The target was a DUF5615 domain-containing protein from the Bacteroidota/Chlorobiota group.

Target sequence: MNWLVDAQLPPHLCKWLKIKGDYCIHVSELPSGIQLPDETLWQYAKKENLIIISKDRDFFDFSILRGSPPQILYINVGNCSNDRLLKIMNHVWKETIKAFAAGNSLVIITQSGIQKF

Starting minibinder: SVRIVREQLEGDIAFDEQTAAEYEALLRSGSLSEEEQRRLERLIKSLKIAIPEKRRELRRVRAEERRNQ

In silico complex, binder last:
Amino acid sequence: MNWLVDAQLPPHLCKWLKIKGDYCIHVSELPSGIQLPDETLWQYAKKENLIIISKDRDFFDFSILRGSPPQILYINVGNCSNDRLLKIMNHVWKETIKAFAAGNSLVIITQSGIQKF
Amino acid sequence: SVRIVREQLEGDIAFDEQTAAEYEALLRSGSLSEEEQRRLERLIKSLKIAIPEKRRELRRVRAEERRNQ
């Protein structure tokens, strides 16, 4: 799977995804990437067939209103360390990947599990 | 800890209820295409199924928290 990691998430998350064998870019790797509006990131991910991973409610709303592509992984875990985030993601990762492979447009990660749409 | 699980469940329920209310209001506005309406309706239905399940889990977690006090 191919990922675009939003600015509010750590670049270390891209390393974690690459270790799993996936392609990943962080928005900081794009020209003016951190400054790009959400609409521009959405259209870029659509064009490049990337799954957006973000904490930003805008991408949740875009997914509901517009559908896929792109698919969206919405991170809704509250304030936590990067270490805690990775532990949560490790716990749910198999289910998350299955959901996207089954064609779900949106997966939400919470501290208690995932929701799929 | 049990307290952290409780707080996360409370936040998840609040998110679901607020999202359902916001999207119900958007449906009433009459500004959406038929396809957008179907997607919102499906989401709202899913949230309304999920909320009671989360409230049952919250009751179990609250009972466990009280036992630990």

Every verdict on binding here came from a prediction, as did every structure, and none was measured.

## Trial 1: T19->W/K54->A

We began with the binder variant T19->W/K54->A, which was predicted to bind far less strongly than the running best, our starting design. On the binder's first helix, T19 had hydrogen-bonded to target R57 and rested against F60. On its second, K54 had only grazed target Q115. The variant could not be placed reliably. Tryptophan may have crowded the site, but neither swap was tested alone.

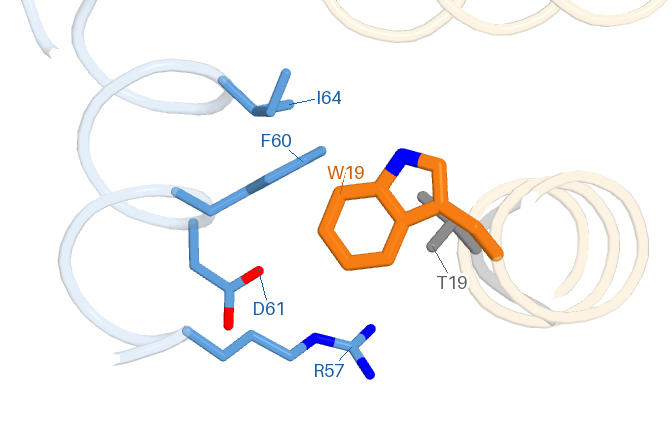
T19->W near target R57, F60, D61 and I64, with the old side chain gray, the new one orange and target residues blue. Only one of the repeated predictions is pictured each time, with dashes for its possible hydrogen bonds; a bond that most other predictions lack is treated as absent in the text.

## Trial 2: F15->R

In the F15->R variant, the modelled interaction with the target was greatly weakened. The binder's F15, on the first helix, had lain against target F60 and Y74, and with arginine no dependable arrangement emerged. A flexible, charged side chain was probably a poor replacement for a ring among other rings.

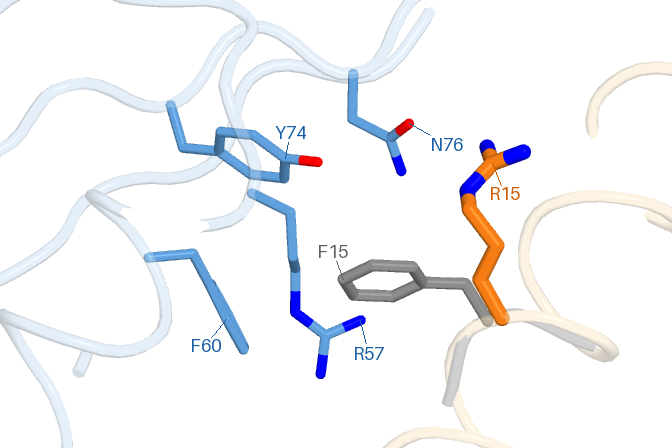
F15->R, overlaid on the earlier design's pose, with target R57, F60, Y74 and N76.

## Trial 3: D12->N/R39->G

Our model suggested that D12->N/R39->G severely hindered recognition of the target. Binder D12, on the first helix, had hydrogen-bonded to target S112. Binder R39, on the second, had leaned on target I64 and G67 and hydrogen-bonded to the L65 backbone. Together the swaps removed two charges and arginine's long reach. The resulting complex was uncertain, and their effects could not be separated.

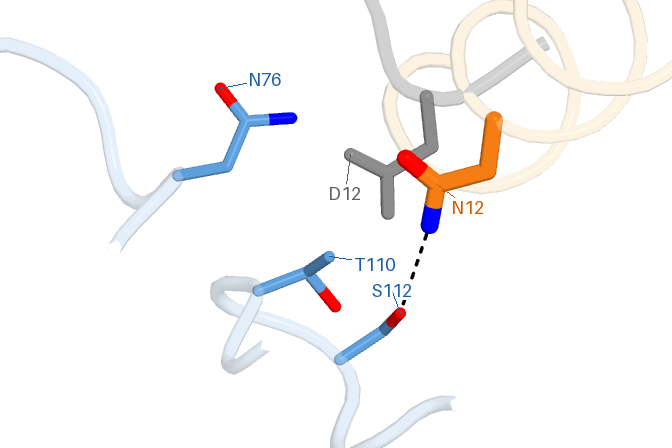
D12->N beside target N76, T110 and S112.

## Trial 4: D12->M

D12->M, by the prediction, impaired binding sharply. Here the aspartate that had bonded to target S112 was replaced on its own, and the binder found no clear position. Methionine's longer, largely nonpolar side chain was presumably unable to stand in for a good hydrogen-bond acceptor.

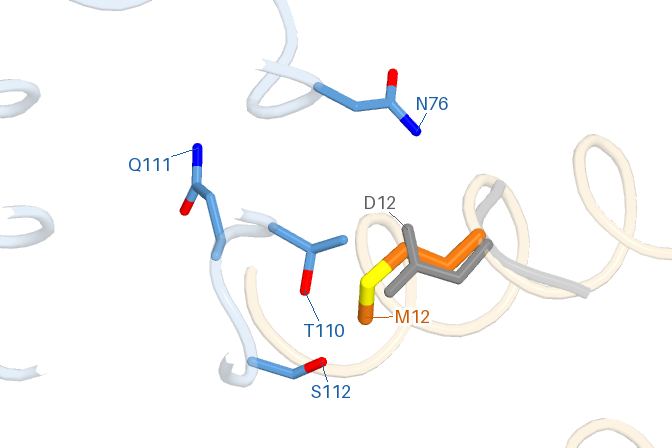
D12->M, superimposed on the earlier design's pose, with target N76, T110, Q111 and S112.

## Trial 5: F15->W/D16->I

The binder was changed by F15->W/D16->I, and what followed for predicted binding was impairment. Binder F15 had contacted target F60 and Y74, while its neighbor D16 had just brushed target Q115. Keeping an aromatic ring at position 15 was not enough in this pairing, though without a trustworthy structure neither swap could be singled out.

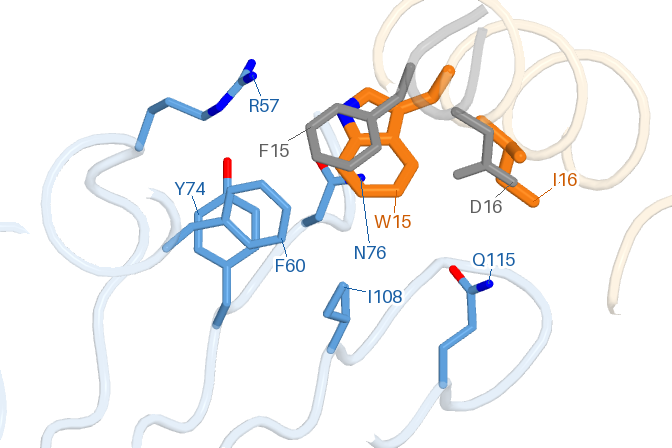
F15->W/D16->I among target R57, F60, Y74, N76, I108 and Q115.

## Trial 6: E36->D

With E36->D, computed binding went down steeply. The binder's E36, on the second helix, had scarcely reached target L65, and aspartate kept the charge while shortening the side chain by one carbon. Even so, the variant had no reliable placement. The contacts did not explain so large a loss.

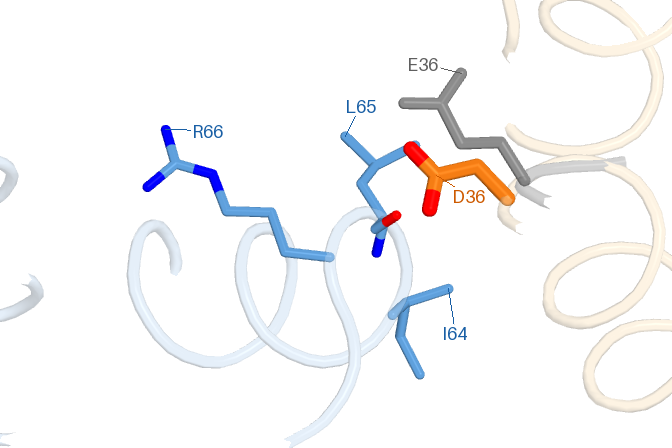
E36->D, laid over the earlier design's pose, with target I64, L65 and R66.

## Trial 7: D12->V

Assessed against the target, the D12->V variant was predicted to bind far less strongly than the running best. Valine's side chain could not supply the hydrogen bond to target S112, and no convincing complex formed. As with methionine, losing that polar group was a plausible cause.

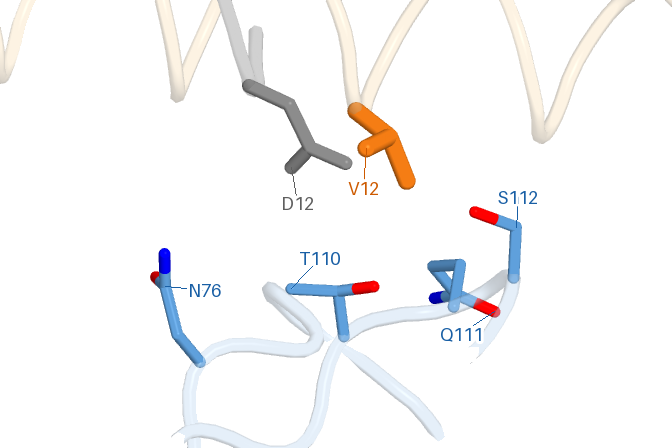
D12->V next to target N76, T110, Q111 and S112.

## Trial 8: D12->H

In the D12->H variant, the predicted interaction was much weakened. Histidine could in principle have hydrogen-bonded to target S112 as aspartate had, but the binder's position was left unresolved. Alongside methionine and valine, this suggested that the site needed aspartate's compact shape or negative charge, beyond mere polarity.

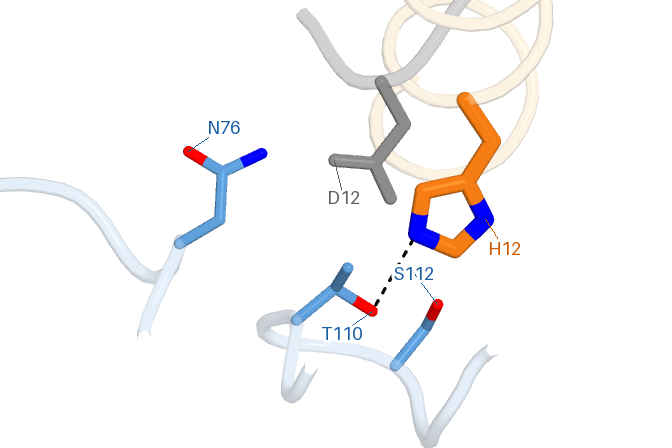
D12->H with target N76, T110 and S112.

## Trial 9: L43->I

Our model suggested that L43->I hindered recognition of the target. On the binder's second helix, L43 had nestled against target I64 and F117, whereas the isoleucine variant gave no firm picture. The two side chains were alike in size and greasiness, so branching closer to the backbone may have spoiled the fit.

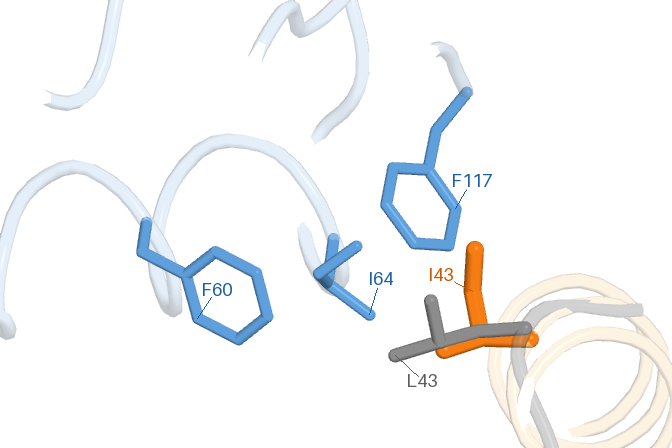
L43->I beside target F60, I64 and F117.

## Trial 10: Q8->E/Y23->W

Q8->E/Y23->W was expected to impair binding heavily. On the binder's first helix, Q8 had rested on target Q111, while Y23 had met target F60 and I64 and hydrogen-bonded to D61. The new contacts could not be established. Losing tyrosine's hydroxyl might have mattered, but so might the bigger ring or the added charge at position 8.

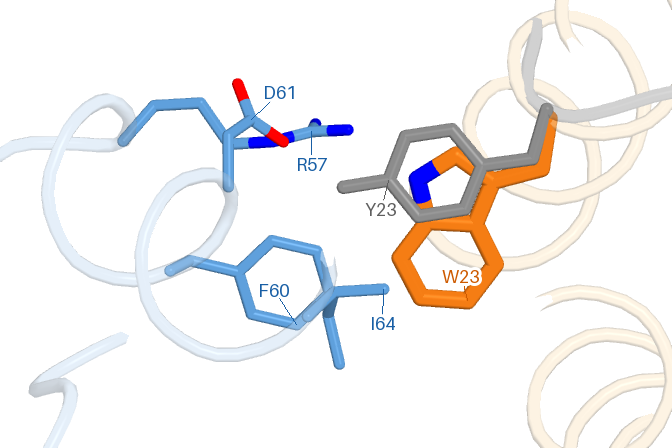
Y23->W, overlaid on the earlier design's pose, with target R57, F60, D61 and I64.

## Trial 11: I4->T/T19->Q

The binder was changed by I4->T/T19->Q, and a large predicted impairment followed. Binder I4, early in the first helix, had made no consistent target contact, whereas T19 had engaged target R57 and F60. The variant's position was doubtful. Both larger replacements for T19 had now fared badly, hinting at limited room, but each came with another swap. The starting design remained the running best.

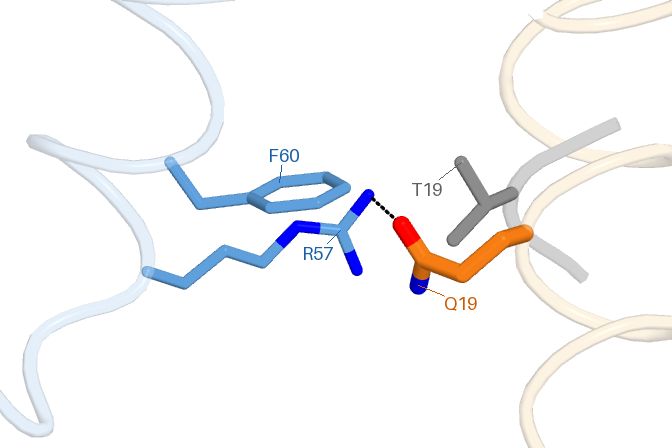
T19->Q near target R57 and F60.

## Trial 12: Q8->G

With Q8->G, computed binding went up, giving a new running best. Glutamine had pressed against target Q111, which glycine hardly reached. Meanwhile binder D12, a helical turn away, gained hydrogen bonds to target T110 and the S112 backbone. Removing a side chain may have let that aspartate settle closer to its partners.

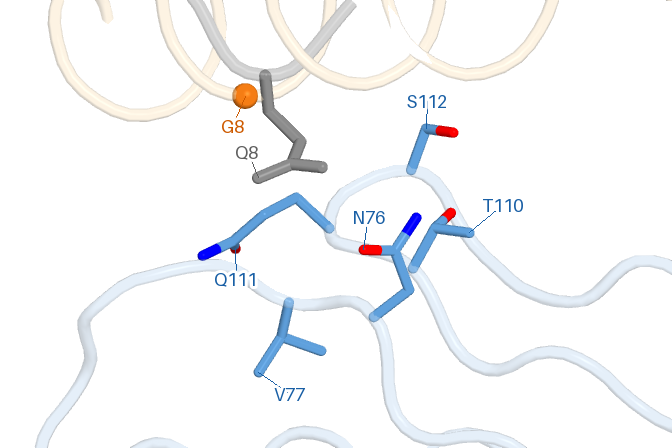
Q8->G with target N76, V77, T110, Q111 and S112.

## Trial 13: G8->N

The G8->N variant was predicted to bind far less strongly than the running best. Asparagine restored contact with target Q111, but binder D12 lost its hydrogen bond to the backbone of target S112. That supported the idea that bulk at position 8 interfered with the aspartate's bonding. Glycine stayed.

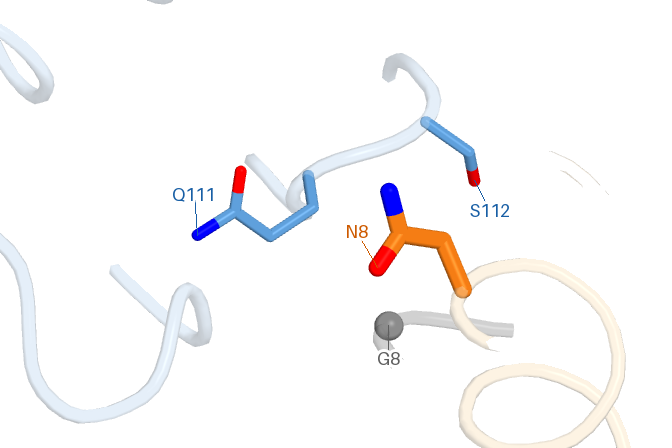
G8->N beside target Q111 and S112.

## Trial 14: D16->F

In the D16->F variant, the modelled interaction was strengthened, and the swap joined Q8->G in the running best. Aspartate had only skimmed target Q115, whereas phenylalanine lay against target T110, whose methyl group plausibly suited a nonpolar ring.

Other contacts shifted too. Binder D12 gained a hydrogen bond to the backbone of target Q111, binder S46 gained one to target Q115, and binder K54 traded its bond with target Q115 for one with S112. Binder F15 lost its packing against target F60, so the benefit may have reflected a broader resettling.

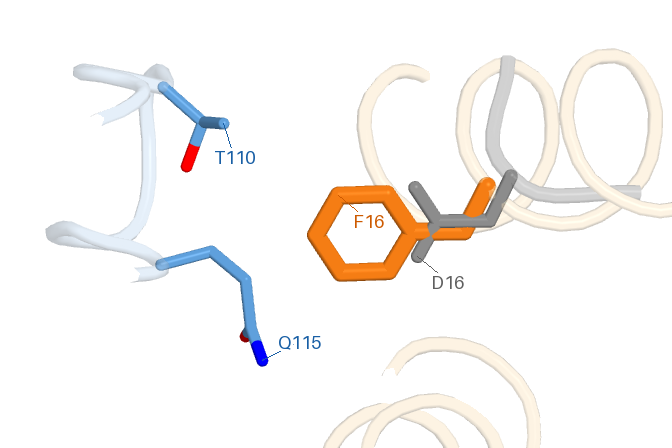
D16->F with target T110 and Q115.

## Trial 15: F15->L

Our model suggested that F15->L greatly hindered recognition, so phenylalanine stayed. In the running best its ring had sat against target Y74 and N76, while leucine only grazed N76 and T110. Binder D12 lost its bonds to the backbone of target Q111 and S112, and binder F16 came off target T110. On the second helix, L40 gained packing with target L65, and binder S46 and L47 with target F117, without compensating. The ring apparently helped to seat the first helix.

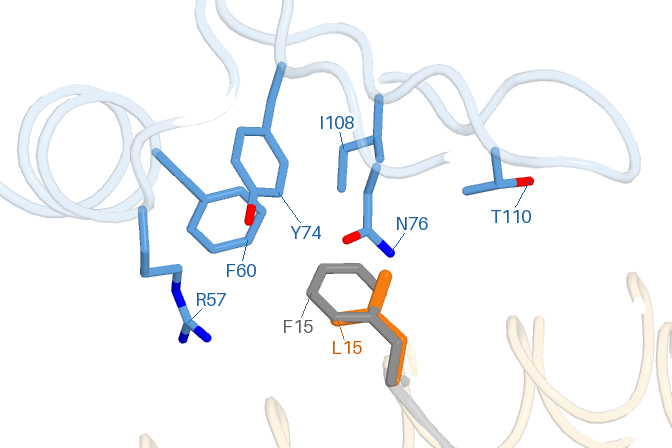
F15->L among target R57, F60, Y74, N76, I108 and T110.

## Trial 16: E36->Q/S46->G

E36->Q/S46->G was predicted to improve binding, and both swaps were kept. Where glutamate had leaned on target L65, glutamine hydrogen-bonded to that residue's backbone, perhaps because its amide could donate a hydrogen. Glycine gave up serine's bond to target Q115 and made only glancing contact with Q115 and F117. Neither swap was isolated, so the credit belonged to the pair.

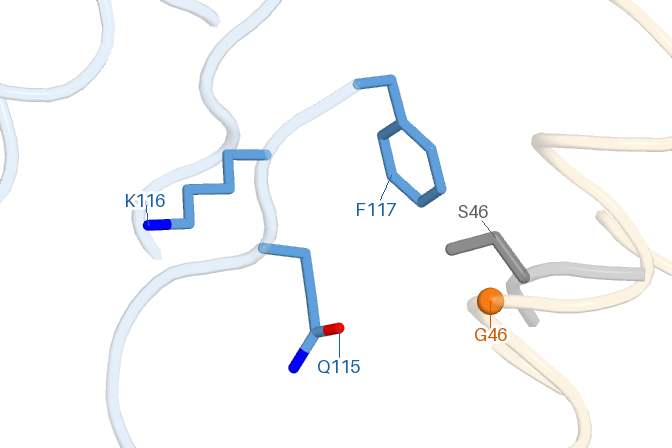
S46->G near target Q115, K116 and F117.

## What the predictions favored

The overall best design carried Q8->G/D16->F/E36->Q/S46->G, with a confidently modelled interface and far better predicted binding than the start.

Final sequence: SVRIVREGLEGDIAFFEQTAAEYEALLRSGSLSEEQQRRLERLIKGLKIAIPEKRRELRRVRAEERRNQ

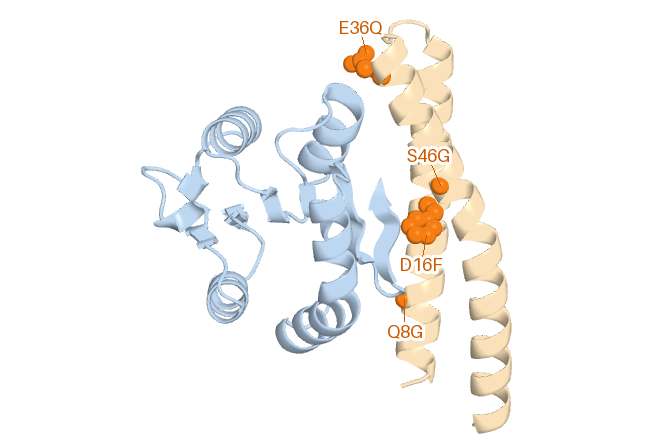
The whole final complex, with the target pale blue, the binder pale orange and side chains that differ from the start as orange spheres.

On the binder's first helix, the predictions favored aspartate at 12, hydrogen-bonding to target T110, Q111 and S112, with glycine at 8 apparently leaving it room. They favored phenylalanine at 15, against target Y74 and N76, and at 16, against target T110 and Q115. Farther along, binder T19 and Y23 covered target F60, the tyrosine also bonded to target D61, and binder E22 formed a salt bridge with target R57, although none of these three was varied alone.

On the second helix, they favored leucine at 43, against the target's hydrophobic F60, I64 and F117. Binder Q36 and R39 supplied hydrogen bonds to the target backbone around L65, with the glutamine favored in company with glycine at 46. Binder K54 added bonds to target S112.

The choices to avoid, by these predictions, were methionine, valine or histidine at 12, arginine or leucine at 15, and asparagine at 8. Even the conservative-looking aspartate at 36 and isoleucine at 43 lowered modelled binding, suggesting that this target wanted particular side-chain shapes as well as suitable chemistry.